The target is a DUF551 domain-containing protein from Pseudomonas.

Target sequence: MSQWIKCSDRLPGDELDGMMVIVAVQHCRRGLIAEADIWRKGKRKGSFDFWSKATHWQPLPAPPDADELEQQAQHQGKAVKP

Starting antibody Fv, numbered sequentially along each chain: VH: QVQLQESGPGLVKPSETLSLTCTVSGFLSVDYSYHWVRQAPGKGLEWLGVIRVSGAAKYNTPFTSRLTISVDTSKNQFSLKLSSVTAADTAVYYCARSYRKAIDHWGQGTLVTVSS VL: EIVLTQSPDFQSVTPKEKVTITCRASQSVDDYLHWYQQKPDQSPKLLIKHATTLVSGIPSRFSGSGSGTDFTLTINSLEAEDAATYYCQQTDSDPWTFGQGTKLEIK

Predicted complex (target, then binder):
Amino acid sequence: MSQWIKCSDRLPGDELDGMMVIVAVQHCRRGLIAEADIWRKGKRKGSFDFWSKATHWQPLPAPPDADELEQQAQHQGKAVKP
Amino acid sequence: QVQLQESGPGLVKPSETLSLTCTVSGFLSVDYSYHWVRQAPGKGLEWLGVIRVSGAAKYNTPFTSRLTISVDTSKNQFSLKLSSVTAADTAVYYCARSYRKAIDHWGQGTLVTVSS
Amino acid sequence: EIVLTQSPDFQSVTPKEKVTITCRASQSVDDYLHWYQQKPDQSPKLLIKHATTLVSGIPSRFSGSGSGTDFTLTINSLEAEDAATYYCQQTDSDPWTFGQGTKLEIK
């Protein structure tokens, strides 16, 4: 399932000011690329801090679950019985 | 107070590559973008391109085929290579830093003359 | 590419007078328009960022106004040290572009 949001449909909201997002942009030498960028709100219009011609964006994925990290720690040092 | 200092040869022969380095005091930071801007004698300012510490770079349209900007975070440097130079590339070259898309610090500039 | 046209190209001004320099963009740049001062044989220096914000350390006689396509740099009560070339710059769209410059001289 695609998570890309067209910038023409909607841009990030003010809640994402100063936050990293993922953008899609057509690069003059590298073709279509995906990169992290910072969203900046403005007085009237926000913008991406570096890739002003981004065509799509998406939020960063959530970090791994704390339960996954706990299970990883239990595997270190000894076998786990079923 | 960040300081930026350009370095490199002041004279380059036609058809060769102009190579400059900018040394940034402290360290290169993800919060800023790092630019090259030039000014031909008696003329206005011309933006050449920009790089971030990630290596992501953008170039002004006339330079997309012959300009490369690179970064070396371990040396706190970013660099310019402009290939196939002509007399039209004679200019003062500035390195610069921007925050939130405004250039807030400039190097002192270095004159590069393209001549036989 | 966005073209910035400054007016005037050159102005000779009496000290203590008000100076107005304009910058017109070929399309809207919102408030991503900045003003720089460049004295002879020196690097440019940022005066005004984002159309209206005075940079720390810059004298309060400098001010900026405008948004979209029409912008103005104002120097209230010109001083001799203000003799320089002034540039506007847009950073709304790539490539970033500068105006052609306005040279101020003291009469």

Nobody has measured binding here; every structure and outcome is a computed prediction.

The first mutant tries heavy R100D, and predicted binding holds steady. Heavy Arg100, in CDR-H3, lies against target Arg40, positive beside positive. Aspartate turns that into a salt bridge, and heavy Tyr99 gains a hydrogen bond to the same arginine. However, the new carboxylate sits near target Asp49, so it may just trade one repulsion for another. The starting sequence remains the working design.

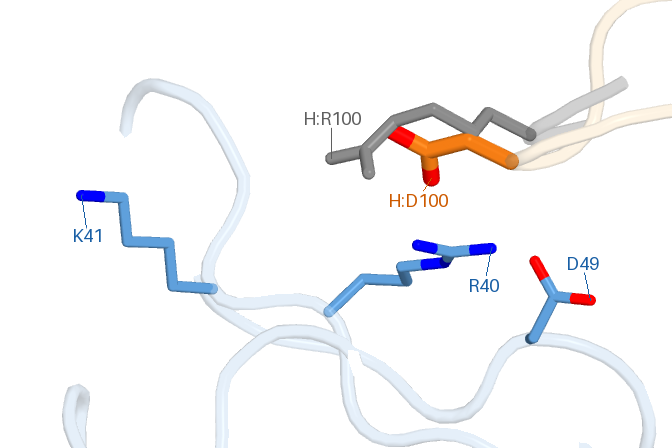
Heavy R100D near target Arg40, Lys41 and Asp49, with the old side chain gray, the new one orange and target residues blue. These views use one predicted model apiece and draw its polar contacts as dashes; a bond that most other predictions lack is treated as absent in the text.

Bearing heavy Y59L/Y99T, the antibody is predicted to bind less strongly. Heavy Tyr59 in CDR-H2 rests against target Arg29, while heavy Tyr99 only grazes target Arg40, and neither replacement keeps a stable contact. Aromatic rings make good partners for arginine, so losing the Tyr59 packing is a plausible cause, though the mutations aren't separated.

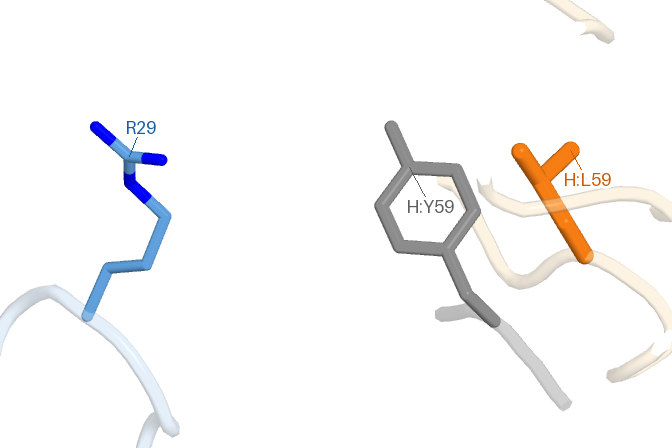
Heavy Y59L beside target Arg29.

Should heavy K101R be made, recognition of the target is expected to improve. Both side chains at this CDR-H3 position hydrogen-bond to target Ser47 and the Phe48 backbone, and arginine actually gives up lysine's packing against target Asp49. Its broader set of donors may suit this loop, but the contacts don't clearly explain the gain. The mutation enters the working design.

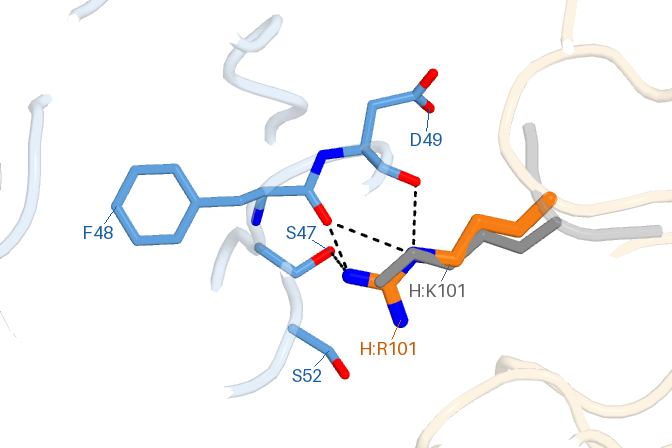
Heavy K101R with target Ser47, Phe48, Asp49 and Ser52.

With heavy V50I, modelled binding drops. Valine and isoleucine both sit against target Phe50, and light Asp94 even picks up a hydrogen bond to target Ser52. No lost contact accounts for the result; perhaps the extra carbon crowds an already snug fit. Heavy Val50 stays.

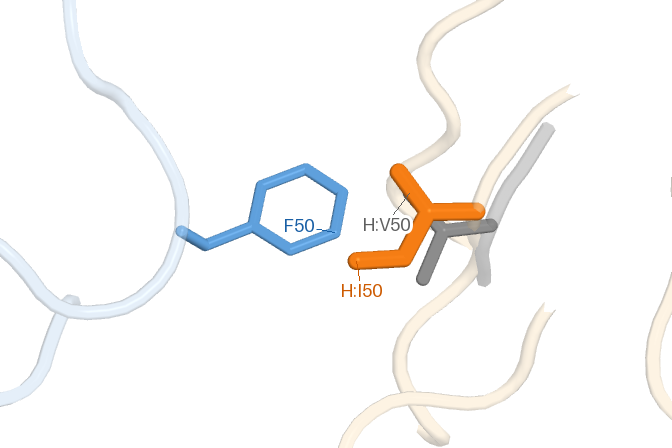
Heavy V50I against target Phe50.

Carrying heavy A57T/R100E and light D92Y, the mutant is predicted to bind more weakly. Heavy Thr57 keeps the backbone hydrogen bond to target His27 and adds another, while light Tyr92 bonds through its backbone to target Ser52. In the working design, though, heavy Arg100 forms a salt bridge with target Asp17 and a hydrogen bond to the target Lys41 backbone. Glutamate loses both and merely brushes target Arg40 and Asp49, which may outweigh the gains.

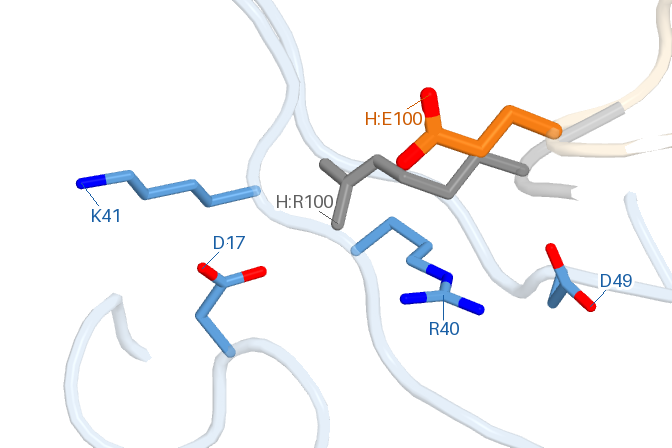
Heavy R100E among target Asp17, Arg40, Lys41 and Asp49.

Make heavy A56V, and predicted recognition continues essentially unaltered. Alanine at this CDR-H2 position touches target Phe50. Valine reaches target Trp51 as well, and heavy Arg52 gains a salt bridge to target Asp37. The added contacts bring no clear benefit, so the mutation isn't kept.

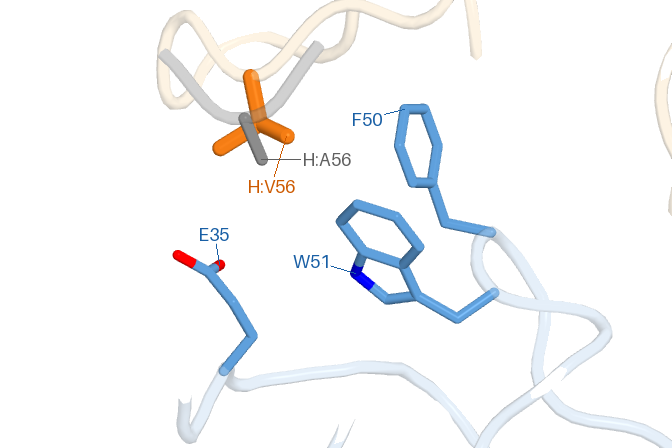
Heavy A56V near target Glu35, Phe50 and Trp51.

Next comes heavy S54F with light D94N, and binding rises in the model. Heavy Ser54 has no stable partner, whereas phenylalanine lies against target Met20 and Ala36, a natural hydrophobic match. Light Asn94 loses the aspartate's faint contacts.

The neighbours rearrange too. Heavy Arg52 leaves target Asp49 for salt bridges with target Glu35 and Asp37, plus a hydrogen bond to the Ala36 backbone between them. Heavy Ala56 lets go of target Phe50, and heavy Arg100 of target Asp17. The new grip on the strand probably drives the gain, although neither mutation is tested alone. Both join the working design.

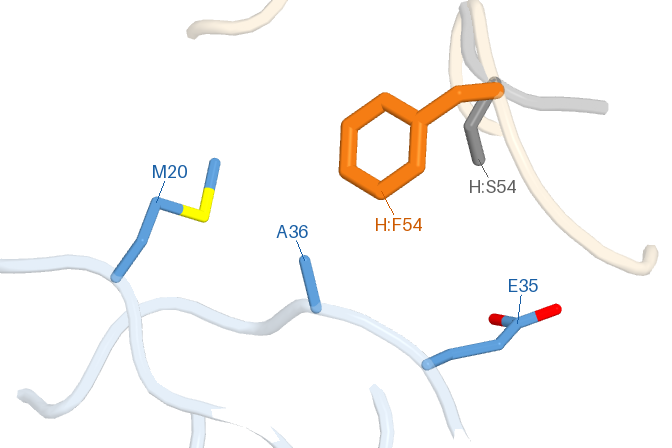
Heavy S54F with target Met20, Glu35 and Ala36.

Bearing heavy R100E and light Y32F/P95V, the antibody binds with about the same predicted strength. Heavy Glu100 forms a salt bridge with target Arg40, light Phe32 keeps tyrosine's packing against target Ser47, and light Val95, like proline, stays clear of the target. Light Asn94 engages target Ser52, but heavy Arg101 loses its bond to target Ser47. Gains and losses may cancel, and nothing is carried forward.

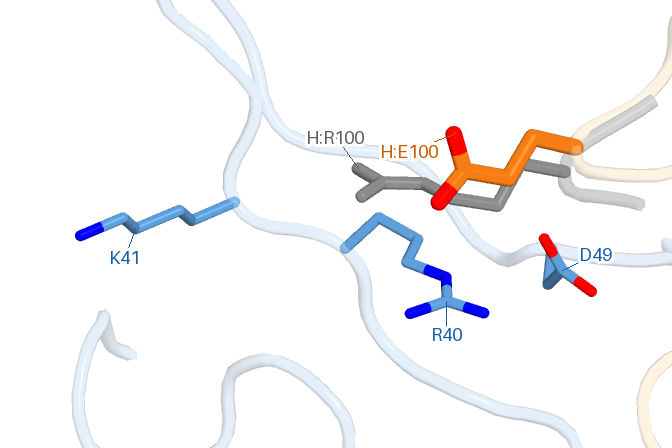
Heavy R100E near target Arg40, Lys41 and Asp49.

Should heavy D31P and light Y32F be combined, recognition is expected to stay level. Proline in CDR-H1 just reaches target Asp49, where aspartate has no lasting contact. Light Phe32 in CDR-L1 still leans on target Ser47, suggesting that the tyrosine hydroxyl is dispensable here. The working design is unchanged.

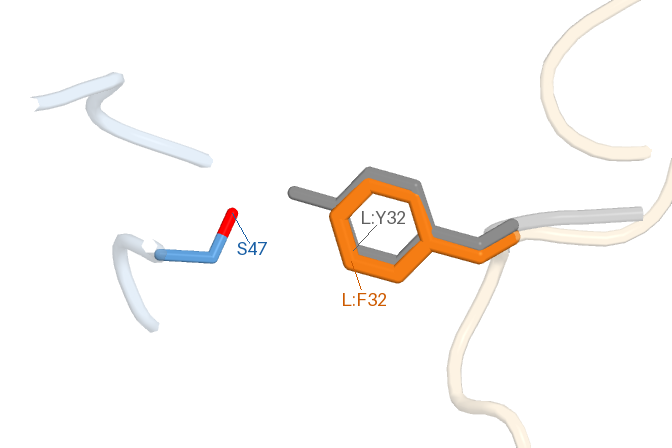
Light Y32F beside target Ser47.

Try the reversions heavy F54S/R101K, and predicted binding drops sharply. Serine gives up target Met20 and Ala36, and heavy Arg52 swings from that strand back to target Asp49. Lysine keeps the bonds to target Ser47 and Phe48 but loses arginine's bond to the Asp49 backbone. This supports the value of heavy Phe54 and Arg101 as a pair.

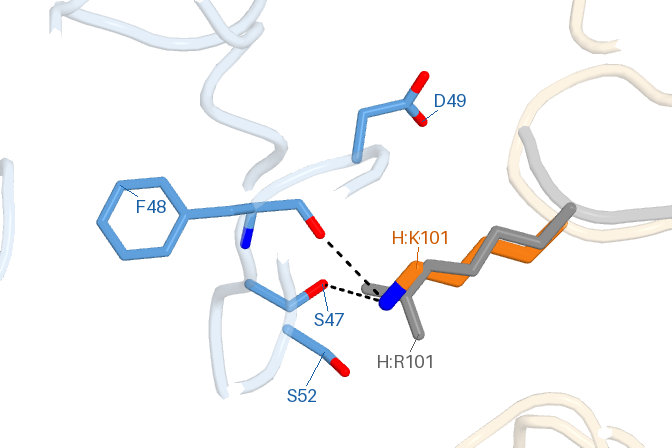
Heavy R101K with target Ser47, Phe48, Asp49 and Ser52.

With heavy R100D and light D92W in place, the mutant is computed to bind less strongly. Heavy Asp100 again pairs with target Arg40 while approaching target Asp49. Light Asp92 in CDR-L3 has a salt bridge to target Lys53 and a backbone hydrogen bond to target Ser52, which tryptophan exchanges for packing against target Lys45 and Ser47. That exchange is the likelier culprit, since heavy R100D alone is neutral, albeit in the starting background.

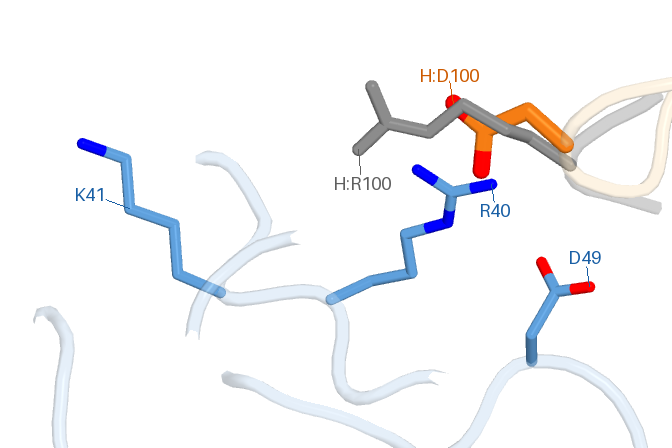
Heavy R100D among target Arg40, Lys41 and Asp49.

If heavy V30I is made, modelled recognition stays much the same. Valine in CDR-H1 makes no lasting contact, while the longer isoleucine reaches target Met20. Heavy Phe54 already covers that methionine, so there may be little left to gain. Valine is retained.

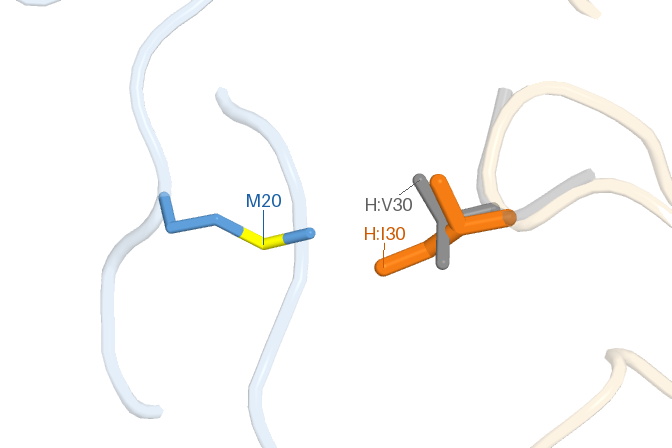
Heavy V30I beside target Met20.

On trying heavy R52L, predicted binding falls steeply. Leucine cannot replace arginine's salt bridges to target Glu35 and Asp37 or its bond to the Ala36 backbone. The antibody adopts a different pose, with the leucine against target Met20, Ile38 and Phe50. Hydrophobic contact appears to be a poor substitute for a positive charge facing this acidic strand.

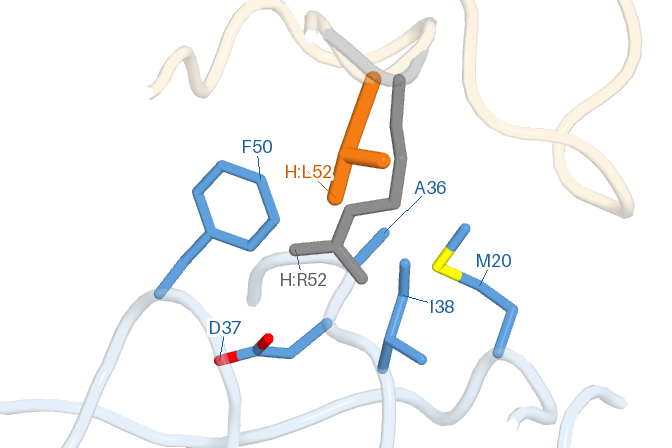
Heavy R52L with target Met20, Ala36, Asp37, Ile38 and Phe50, the old binder overlaid on the new pose.

Bearing heavy D31L/R100Q/R101L, the antibody is predicted to bind far less strongly. Heavy Leu101 has no side-chain donors for target Ser47, Phe48 and Asp49, and in an altered pose it meets target Gly18, Ile38 and Arg40. Heavy Gln100 settles against target Gly18 and Met19, while heavy Leu31 skims target Met20 and Leu60. Losing the Arg101 hydrogen bonds plausibly unseats the antibody, but the other mutations may contribute.

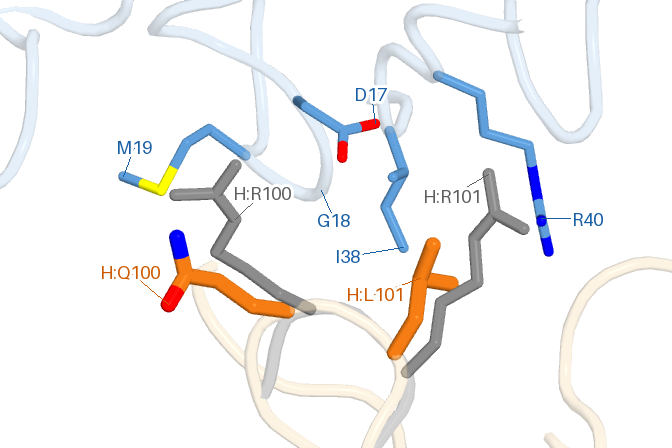
Heavy R100Q/R101L with target Asp17, Gly18, Met19, Ile38 and Arg40, the old binder overlaid on the new pose.

Should heavy D31P be joined by light Y32F/P95V, recognition is expected to improve. Heavy Pro31 lightly touches target Ile38, Arg40 and Asp49, and light Phe32 stays against target Ser47. Heavy Arg101 shifts a hydrogen bond from target Ser47 to Ser52, and light Asn94 packs against that same Ser52 and bonds to its backbone.

Light P95V is the only difference from the earlier neutral pair, yet valine has no stable target contact. It may act by letting CDR-L3 reposition Asn94. The benefit seems to depend on context, since light Y32F/P95V is neutral alongside heavy R100E. All three mutations enter the working design.

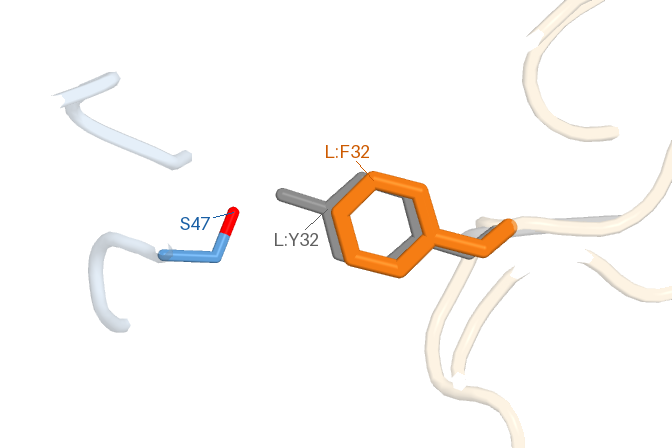
Light Y32F next to target Ser47.

With heavy Y99F/R101K and light D92P, binding drops in the model. Heavy Phe99 grazes target Arg40 as tyrosine does, and light Pro92 keeps the backbone bond to target Ser52. Heavy Arg101 bonds to target Ser52 and the backbones of Phe48, Asp49 and Trp51, and of these bonds lysine retains only the one to Phe48. Light Asn94 also loses its packing against target Ser52, though heavy Ala56 gains contact with target Trp51. The thinner hydrogen-bond network is the likely cause, and the mutant is set aside.

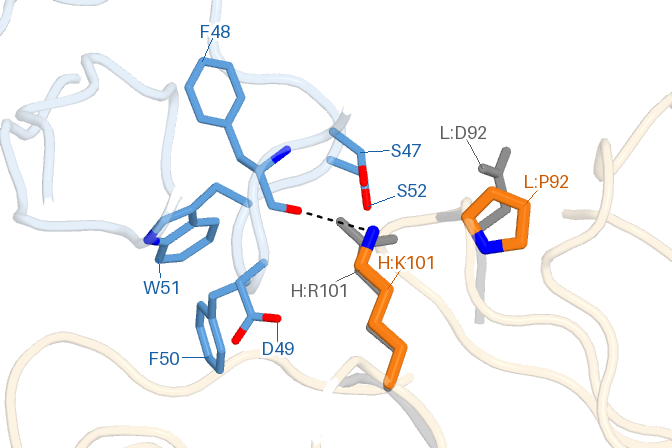
Heavy R101K and light D92P with target Ser47 through Ser52.

The best design overall carries heavy D31P/S54F/K101R and light Y32F/D94N/P95V, and is predicted to bind far better than the start, with a confidently modelled interface.

Final sequence: VH: QVQLQESGPGLVKPSETLSLTCTVSGFLSVPYSYHWVRQAPGKGLEWLGVIRVFGAAKYNTPFTSRLTISVDTSKNQFSLKLSSVTAADTAVYYCARSYRRAIDHWGQGTLVTVSS VL: EIVLTQSPDFQSVTPKEKVTITCRASQSVDDFLHWYQQKPDQSPKLLIKHATTLVSGIPSRFSGSGSGTDFTLTINSLEAEDAATYYCQQTDSNVWTFGQGTKLEIK

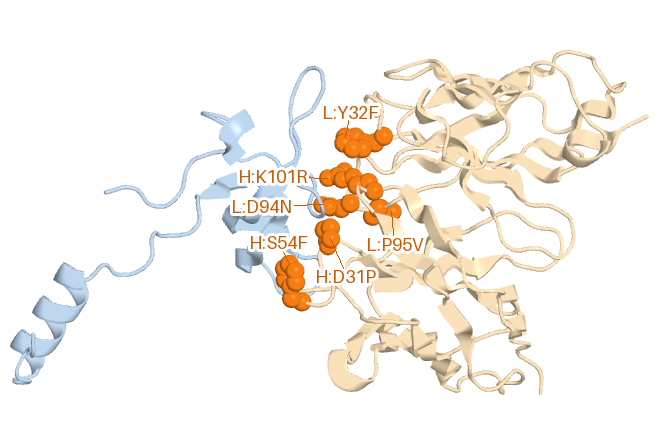
The whole final complex, with the target pale blue, the binder pale orange and side chains that differ from the start as orange spheres.

The predictions favor two arginine anchors: heavy Arg52 facing target Glu35 and Asp37, and heavy Arg101 donating hydrogen bonds to the target loop from Phe48 to Ser52. Around them, they favor an aromatic ring at heavy 54 over target Met20 and Ala36, a compact valine at heavy 50 against target Phe50, and tyrosine at heavy 59 against target Arg29. Heavy Lys58, on target Phe50 and Trp51, and the backbones of heavy Thr64 and Leu67, on target Arg29, also form part of the interface but are never varied. On the light chain, the preferred combination has a ring at 32 against target Ser47, with Asp92 and Asn94 at target Ser52 and Val95 alongside.

The models argue against leucine at heavy 52 and isoleucine at heavy 50, and against combinations that replace heavy Arg101, heavy Tyr59 or light Asp92. No mutant with a reversed charge at heavy 100 shows a predicted gain, and neither does added hydrophobic bulk at heavy 30 or 56.